# Nanobody designs against a DUF3791 domain-containing protein

The target is a DUF3791 domain-containing protein from Bacillota, possibly one domain of a longer chain.

Target sequence: MMTANPILLQKKYARVIECFAKQQGLSLDEALGLFYHSEVYQLMRDGVSDMHCMSDLYLVEELRLEYTEKFLKNCQ

Starting nanobody: QVQLQESGGGLVQAGGSLRLSCAASGFIVSILNSGWYRQAPGKEREFVAAIFGQGGTNYADSVKGRFTISRDNAKNTVYLQMNSLKPEDTAVYYCAAAVIVGGRFEQYWGQGTQVTVSS

Backbone model:
Amino acid sequence: MMTANPILLQKKYARVIECFAKQQGLSLDEALGLFYHSEVYQLMRDGVSDMHCMSDLYLVEELRLEYTEKFLKNCQ
Amino acid sequence: QVQLQESGGGLVQAGGSLRLSCAASGFIVSILNSGWYRQAPGKEREFVAAIFGQGGTNYADSVKGRFTISRDNAKNTVYLQMNSLKPEDTAVYYCAAAVIVGGRFEQYWGQGTQVTVSS
């Protein structure tokens, strides 16, 4: 597995943010905030389990699931 | 500050229907996820239904097929249509919503609305 070029990684972040915003009906600023505060971002940034190499759609789904689970857990 | 206000509760005969509403007010915010929870006297609060950003829904087994969650984004309102009500559905129903404020995920609860189902 090849390490992503920093510029390509930033472009990937932008695509994931844009796709998430469209999917969830959010502004780009809202989706950007949620993405950069997410565990998905931290795993991509740190290269954990090659997360940064996963498809854009996979990462958007992981981001969606992260916030779905956070909502359900905050019921405690 | 975001506030959630439930309405539509009341007394209804078994087999009847009610529609609960939860209106969000305060700042104009994006609602990411919403849900309904209920608490009967002497019991723990329990999950009833949730609706998520893309429209996906999830229901407790005890209400599947009888309750429907929906939302109207133009009104910042979430609904719970409750059909075929049973005495076991008697509880205070609470609205919860996850919203985005300043790029951050925040969650709020309403004050609750009483639903009483008579046999």

The site is mostly helical. Target L26, L34, Y67, F71 and L72 offer hydrophobic surface, alongside polar and charged residues such as Q24, E30, H37, R64, K70 and N74. The starting binder meets it with all three CDR loops and part of the framework. Numbering is sequential along each chain, with no antibody scheme applied. All structures and binding outcomes here are computed, not measured.

1. As a result of F52->T and Q54->Y in CDR2, predicted affinity decreases sharply. In the starting design, binder F52 rests on target T68 and L72, and binder Q54 on target Q23 and R64. The variant cannot be placed reliably, so its contacts offer no explanation.

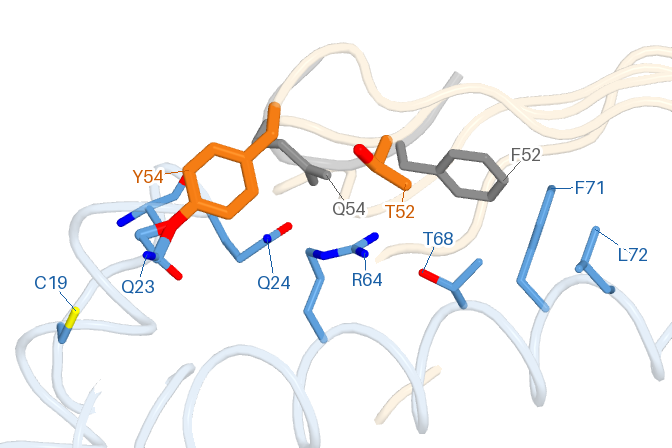
Q54->Y and F52->T near target Q23, R64, T68 and L72, with old side chains gray, new ones orange and target residues blue. Only one of the repeated predictions is pictured each time, with dashes for its possible hydrogen bonds; a bond that most other predictions lack is treated as absent in the text.

2. The L32->Y, S34->T and Q54->Y mutant is classed as strongly affinity-reducing in the prediction. Binder L32 in CDR1 lies against target Q24 and Y67, while binder S34 only grazes target F71. The tyrosines may be too bulky, but no dependable model confirms this.

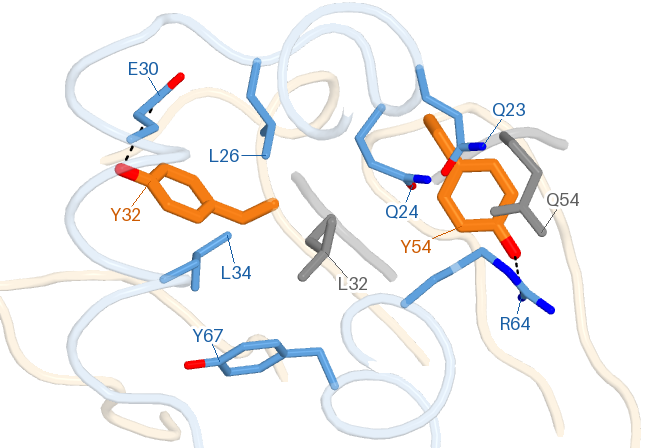
Q54->Y and L32->Y near target Q23, Q24, R64 and Y67.

3. With S30->Y and G103->H, the direction of predicted binding is steeply downward. Binder S30 originally hydrogen-bonds to target E30, and binder G103 in CDR3 skims target G33, L34 and H37. Rings may not fit where such small residues sit, though the variant's placement is uncertain.

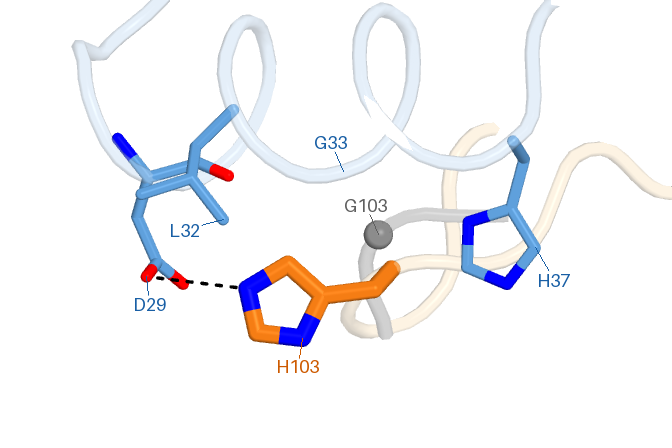
G103->H beside target G33 and H37.

4. Modelled binding, given Q54->Y and I100->R, drops heavily, and no trustworthy pose emerges. Binder I100 in CDR3 sits among target L26, E30 and L34. Arginine could in principle pair with the glutamate, but would probably put charge against the leucines.

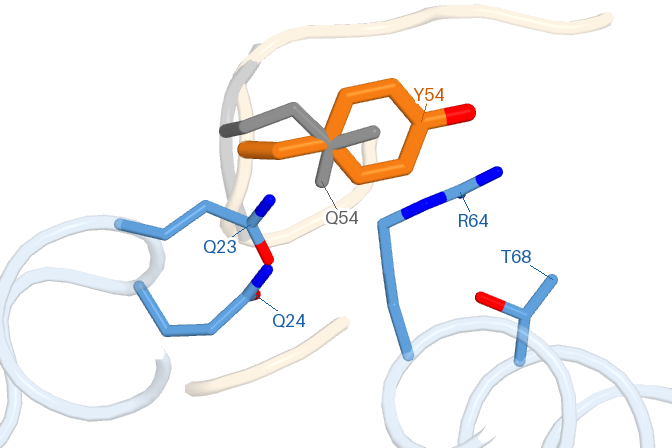
Q54->Y near target Q23 and R64, with the variant laid onto the earlier design's pose.

5. Binding after F52->T and I100->T is predicted to be weaker. Binder T52 no longer reaches target T68 and L72. Binder T100 hydrogen-bonds to target E30 but leaves L26, and binder L32 trades target Q24 and Y67 for L34. New contacts apparently fail to repay the lost hydrophobic coverage.

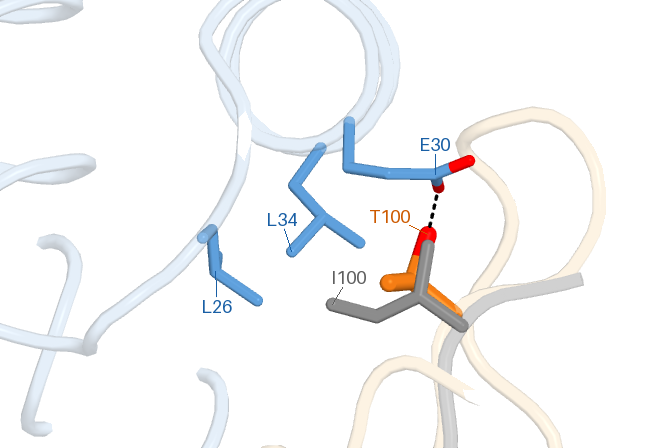
I100->T among target L26, E30 and L34.

6. For G53->D with A98->G, the computed verdict is detrimental. Binder D53 gains contact with target Q24, but removing the methyl at binder position 98 nearly ends its contact with target F71. Binder Q107 also loses its hydrogen bond to that residue's backbone, suggesting a looser fit there.

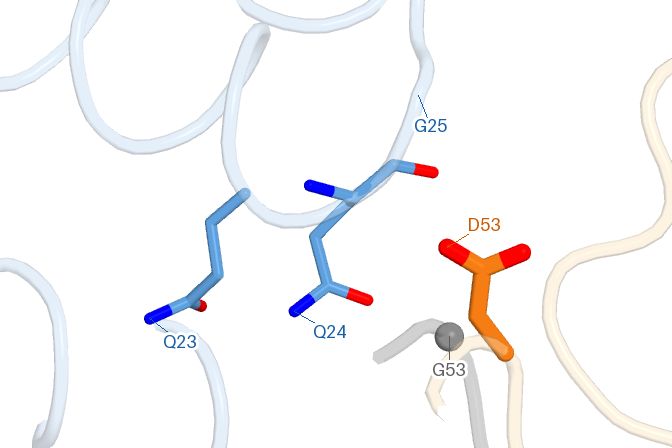
G53->D beside target Q23, Q24 and G25.

7. As a result of V29->S and F52->Y, predicted affinity increases. Binder S29 touches target E30, where valine had no lasting contact, and binder S30 adds a backbone hydrogen bond to the same glutamate. Binder Y52 keeps target T68 but leaves L72. Better seating of CDR1 may explain the gain, although neither replacement is tested alone. Both carry forward in the best design so far.

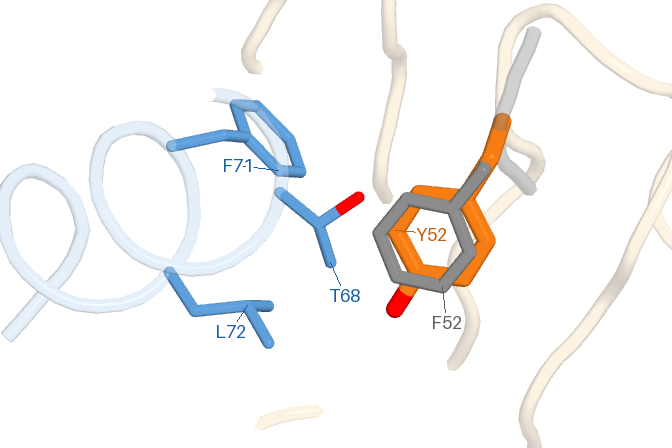
F52->Y near target T68, F71 and L72.

8. The L32->Y and Q54->Y mutant is predicted to be strongly affinity-reducing. Binder Y32 hydrogen-bonds to target Q24, and binder Y54 to target R64. However, the contacts just gained with target E30 disappear, as does the bond from binder Q107 to the target F71 backbone. Accommodating the rings seems to disturb other parts of the interface.

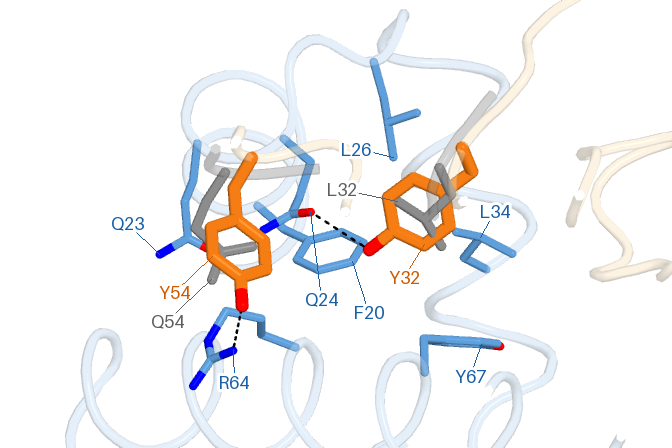
L32->Y and Q54->Y among target Q24, L26, R64 and Y67.

9. For S29->L with R104->K, predicted binding points sharply downward. Binder S29 touches target E30, and binder R104 lies against target H37 and hydrogen-bonds to it. Lysine keeps the charge but lacks arginine's flat guanidinium group, and leucine may suit an acidic neighbor poorly. Without a reliable pose, both ideas are conjecture.

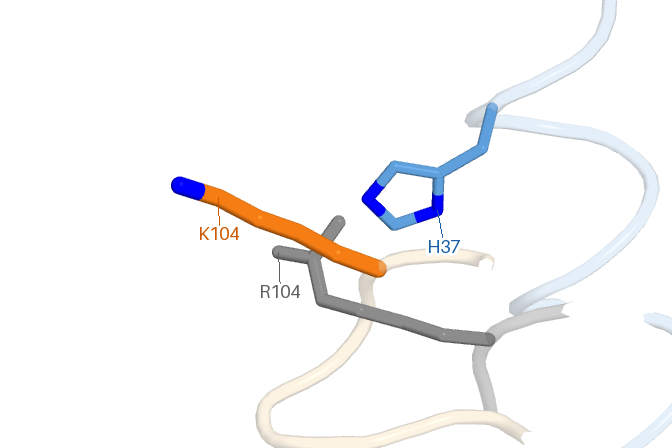
R104->K beside target H37.

10. Expected binding, given I100->V and Q107->E, drops. The shorter binder V100 loses target L26, and binder E107 hydrogen-bonds to target N74 instead of the F71 backbone. Although binder G103 gains a backbone bond with target L34, reduced packing or the added charge may outweigh it.

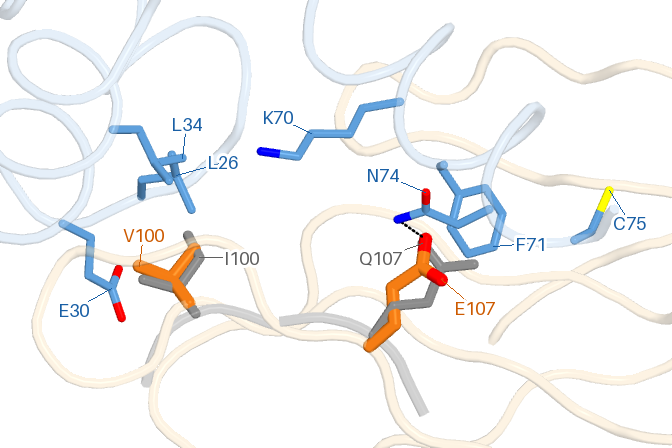
Q107->E and I100->V near target L26, L34, F71 and N74.

11. Binding after F105->M and Q107->T is computed to be stronger. Binder M105 covers target Y67, K70 and F71 as phenylalanine did. Binder T107 hydrogen-bonds to target N74, and binder G103 pairs backbones with target L34, while binder S29 leaves target E30. The same bonds appear in step 10, so they alone do not explain the gain. Both replacements join the best design so far.

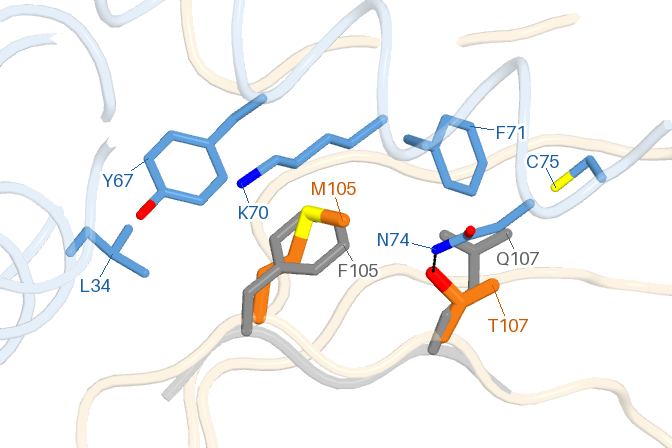
F105->M and Q107->T against target Y67, K70, F71 and N74.

12. Tried on this new background, L32->Y with Q54->Y receives a computed verdict of detrimental. The tyrosines again hydrogen-bond to target Q24 and R64, and binder S30 again loses its backbone bond to target E30. The penalty is smaller than in step 8, but extra hydrogen bonds still do not make a better design.

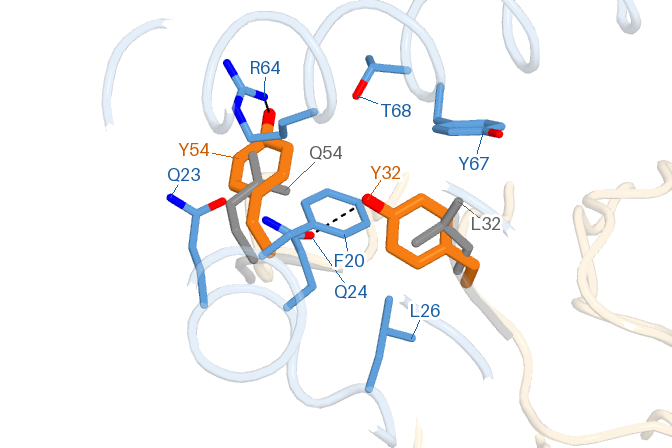
L32->Y and Q54->Y near target Q24, L26, R64 and Y67.

13. As a result of S30->M and G53->L, modelled affinity decreases. Binder M30 touches target L26 but gives up serine's hydrogen bonding to E30. Binder L53 meets target Q24, while binder L32 loses target Q24, L26 and Y67, perhaps displaced by the larger side chains.

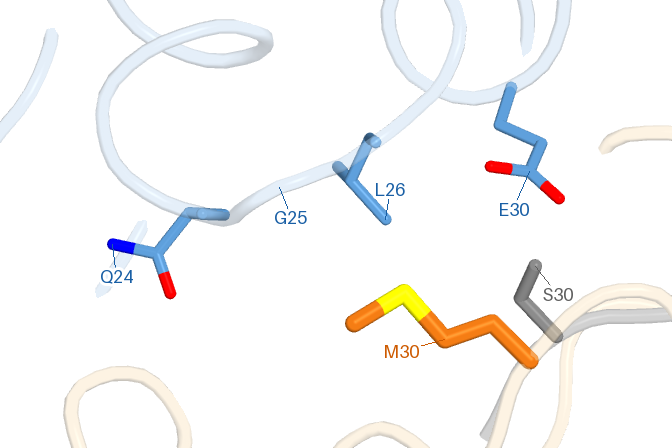
S30->M beside target L26 and E30.

14. The Y52->F, Q54->E and M105->D mutant is classed as affinity-enhancing in the prediction. Restored binder F52 regains target L72. Binder E54 keeps glutamine's contacts and adds a salt bridge to target R64, while binder D105 leaves target F71 and forms a salt bridge to K70. Charge pairing plausibly helps, though the individual contributions are not separated. All three enter the best design so far.

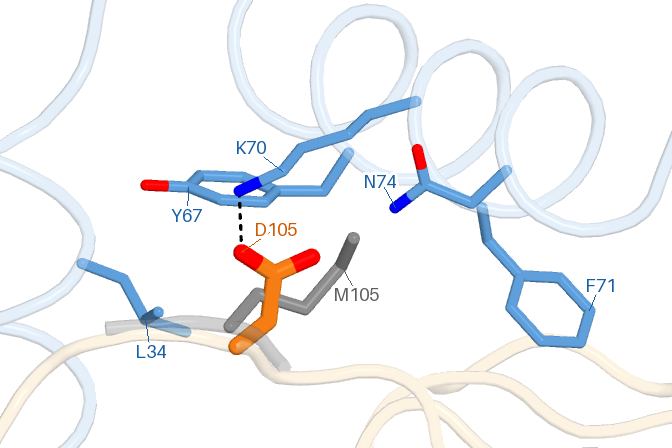
M105->D near target Y67, K70 and F71.

15. With S34->P, I100->V and G103->K, predicted binding heads far downward. Binder V100 loses target L26 and L34. Binder K103 touches target G33 but lacks glycine's backbone bonds to target L34 and H37. Proline may distort CDR1, where binder N33 loses its bond to the target Y67 backbone.

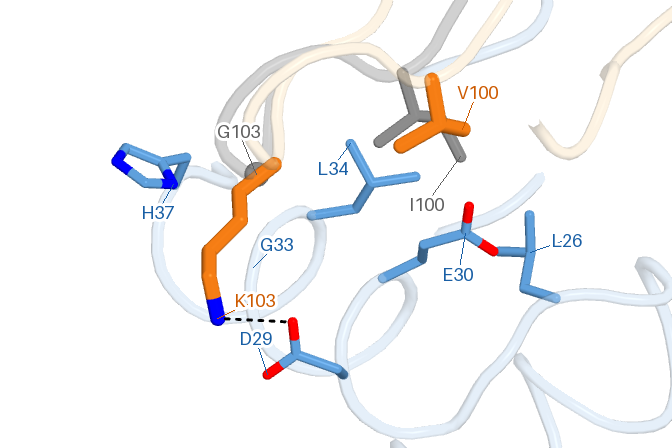
G103->K and I100->V near target E30, G33, L34 and H37.

16. Computed binding, given L32->I, G35->L and F52->D, drops steeply. The binder shifts, and its residue 32 moves from target Q24, L34 and Y67 to C75. Binder L35 presses on target F71, and binder D52 abandons target T68 and L72. Added bulk and a charge on hydrophobic surface could each contribute.

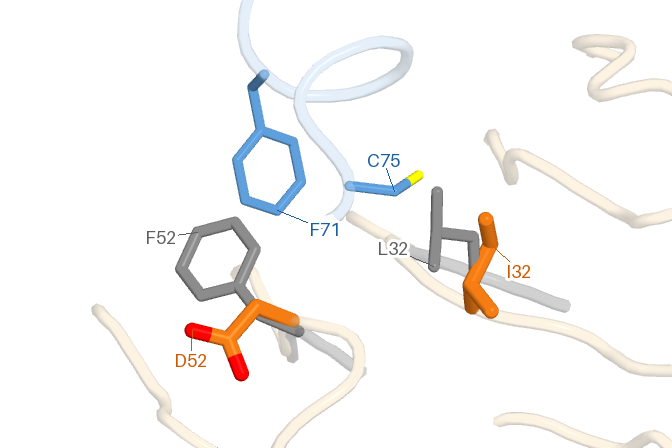
L32->I and F52->D near target F71 and C75, with the old binder laid onto the new pose.

17. Binding after L32->Y and N33->M is predicted to be much weaker. Binder Y32 leaves target Q24, and binder M33 touches target T68 and F71 without asparagine's bond to the target Y67 backbone. The pose moves and binder S30 loses its bond to target E30, suggesting that the original CDR1 residues help align the binder.

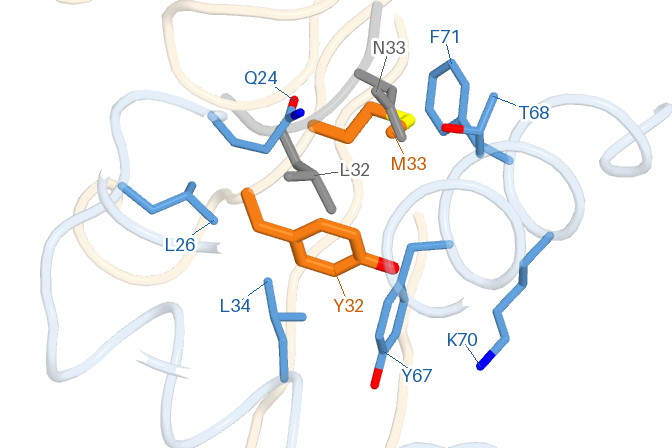
L32->Y and N33->M among target L34, Y67, T68 and F71.

The best design overall comes from step 14 and is predicted to bind far better than the start. Its net replacements are V29->S, Q54->E, F105->D and Q107->T.

Final sequence: QVQLQESGGGLVQAGGSLRLSCAASGFISSILNSGWYRQAPGKEREFVAAIFGEGGTNYADSVKGRFTISRDNAKNTVYLQMNSLKPEDTAVYYCAAAVIVGGRDETYWGQGTQVTVSS

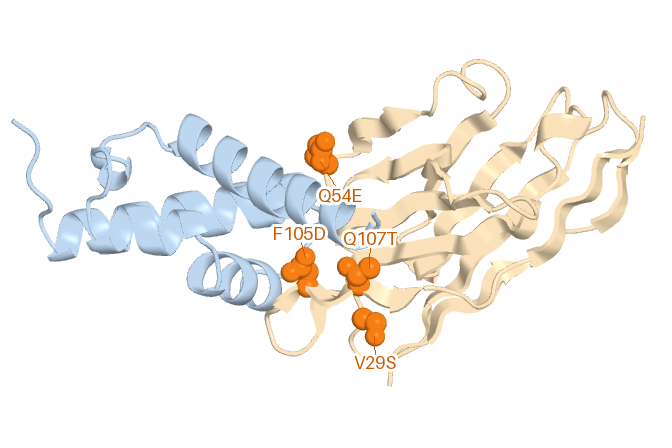
The final complex, with the target pale blue, the binder pale orange and side chains that differ from the start as orange spheres.

The predictions favor a binder that keeps the target's hydrophobic surface covered. Binder L32 lies on target L34 and Y67, binder I100 spans target L26 and L34, and an aromatic residue at binder position 52 meets target T68, with phenylalanine also reaching L72. Small binder A96 and A98 accommodate target F71, while framework Y37 and W109 cover target C75.

Around this surface, the favored design places acids at binder positions 54 and 105, opposite target R64 and K70. Short polar side chains supply hydrogen bonds: binder S30, N33 and T107 pair with target E30, the Y67 backbone and N74, respectively. Binder G103 bonds through its backbone to target L34 and H37, and binder R104 rests on that histidine.

The predictions disfavor tyrosine at binder positions 32 and 54, larger residues at 30, 53 and 103, small polar residues at 52, and shorter or charged residues at 100. Every step combines replacements, so these preferences are inferred from combinations rather than established one position at a time.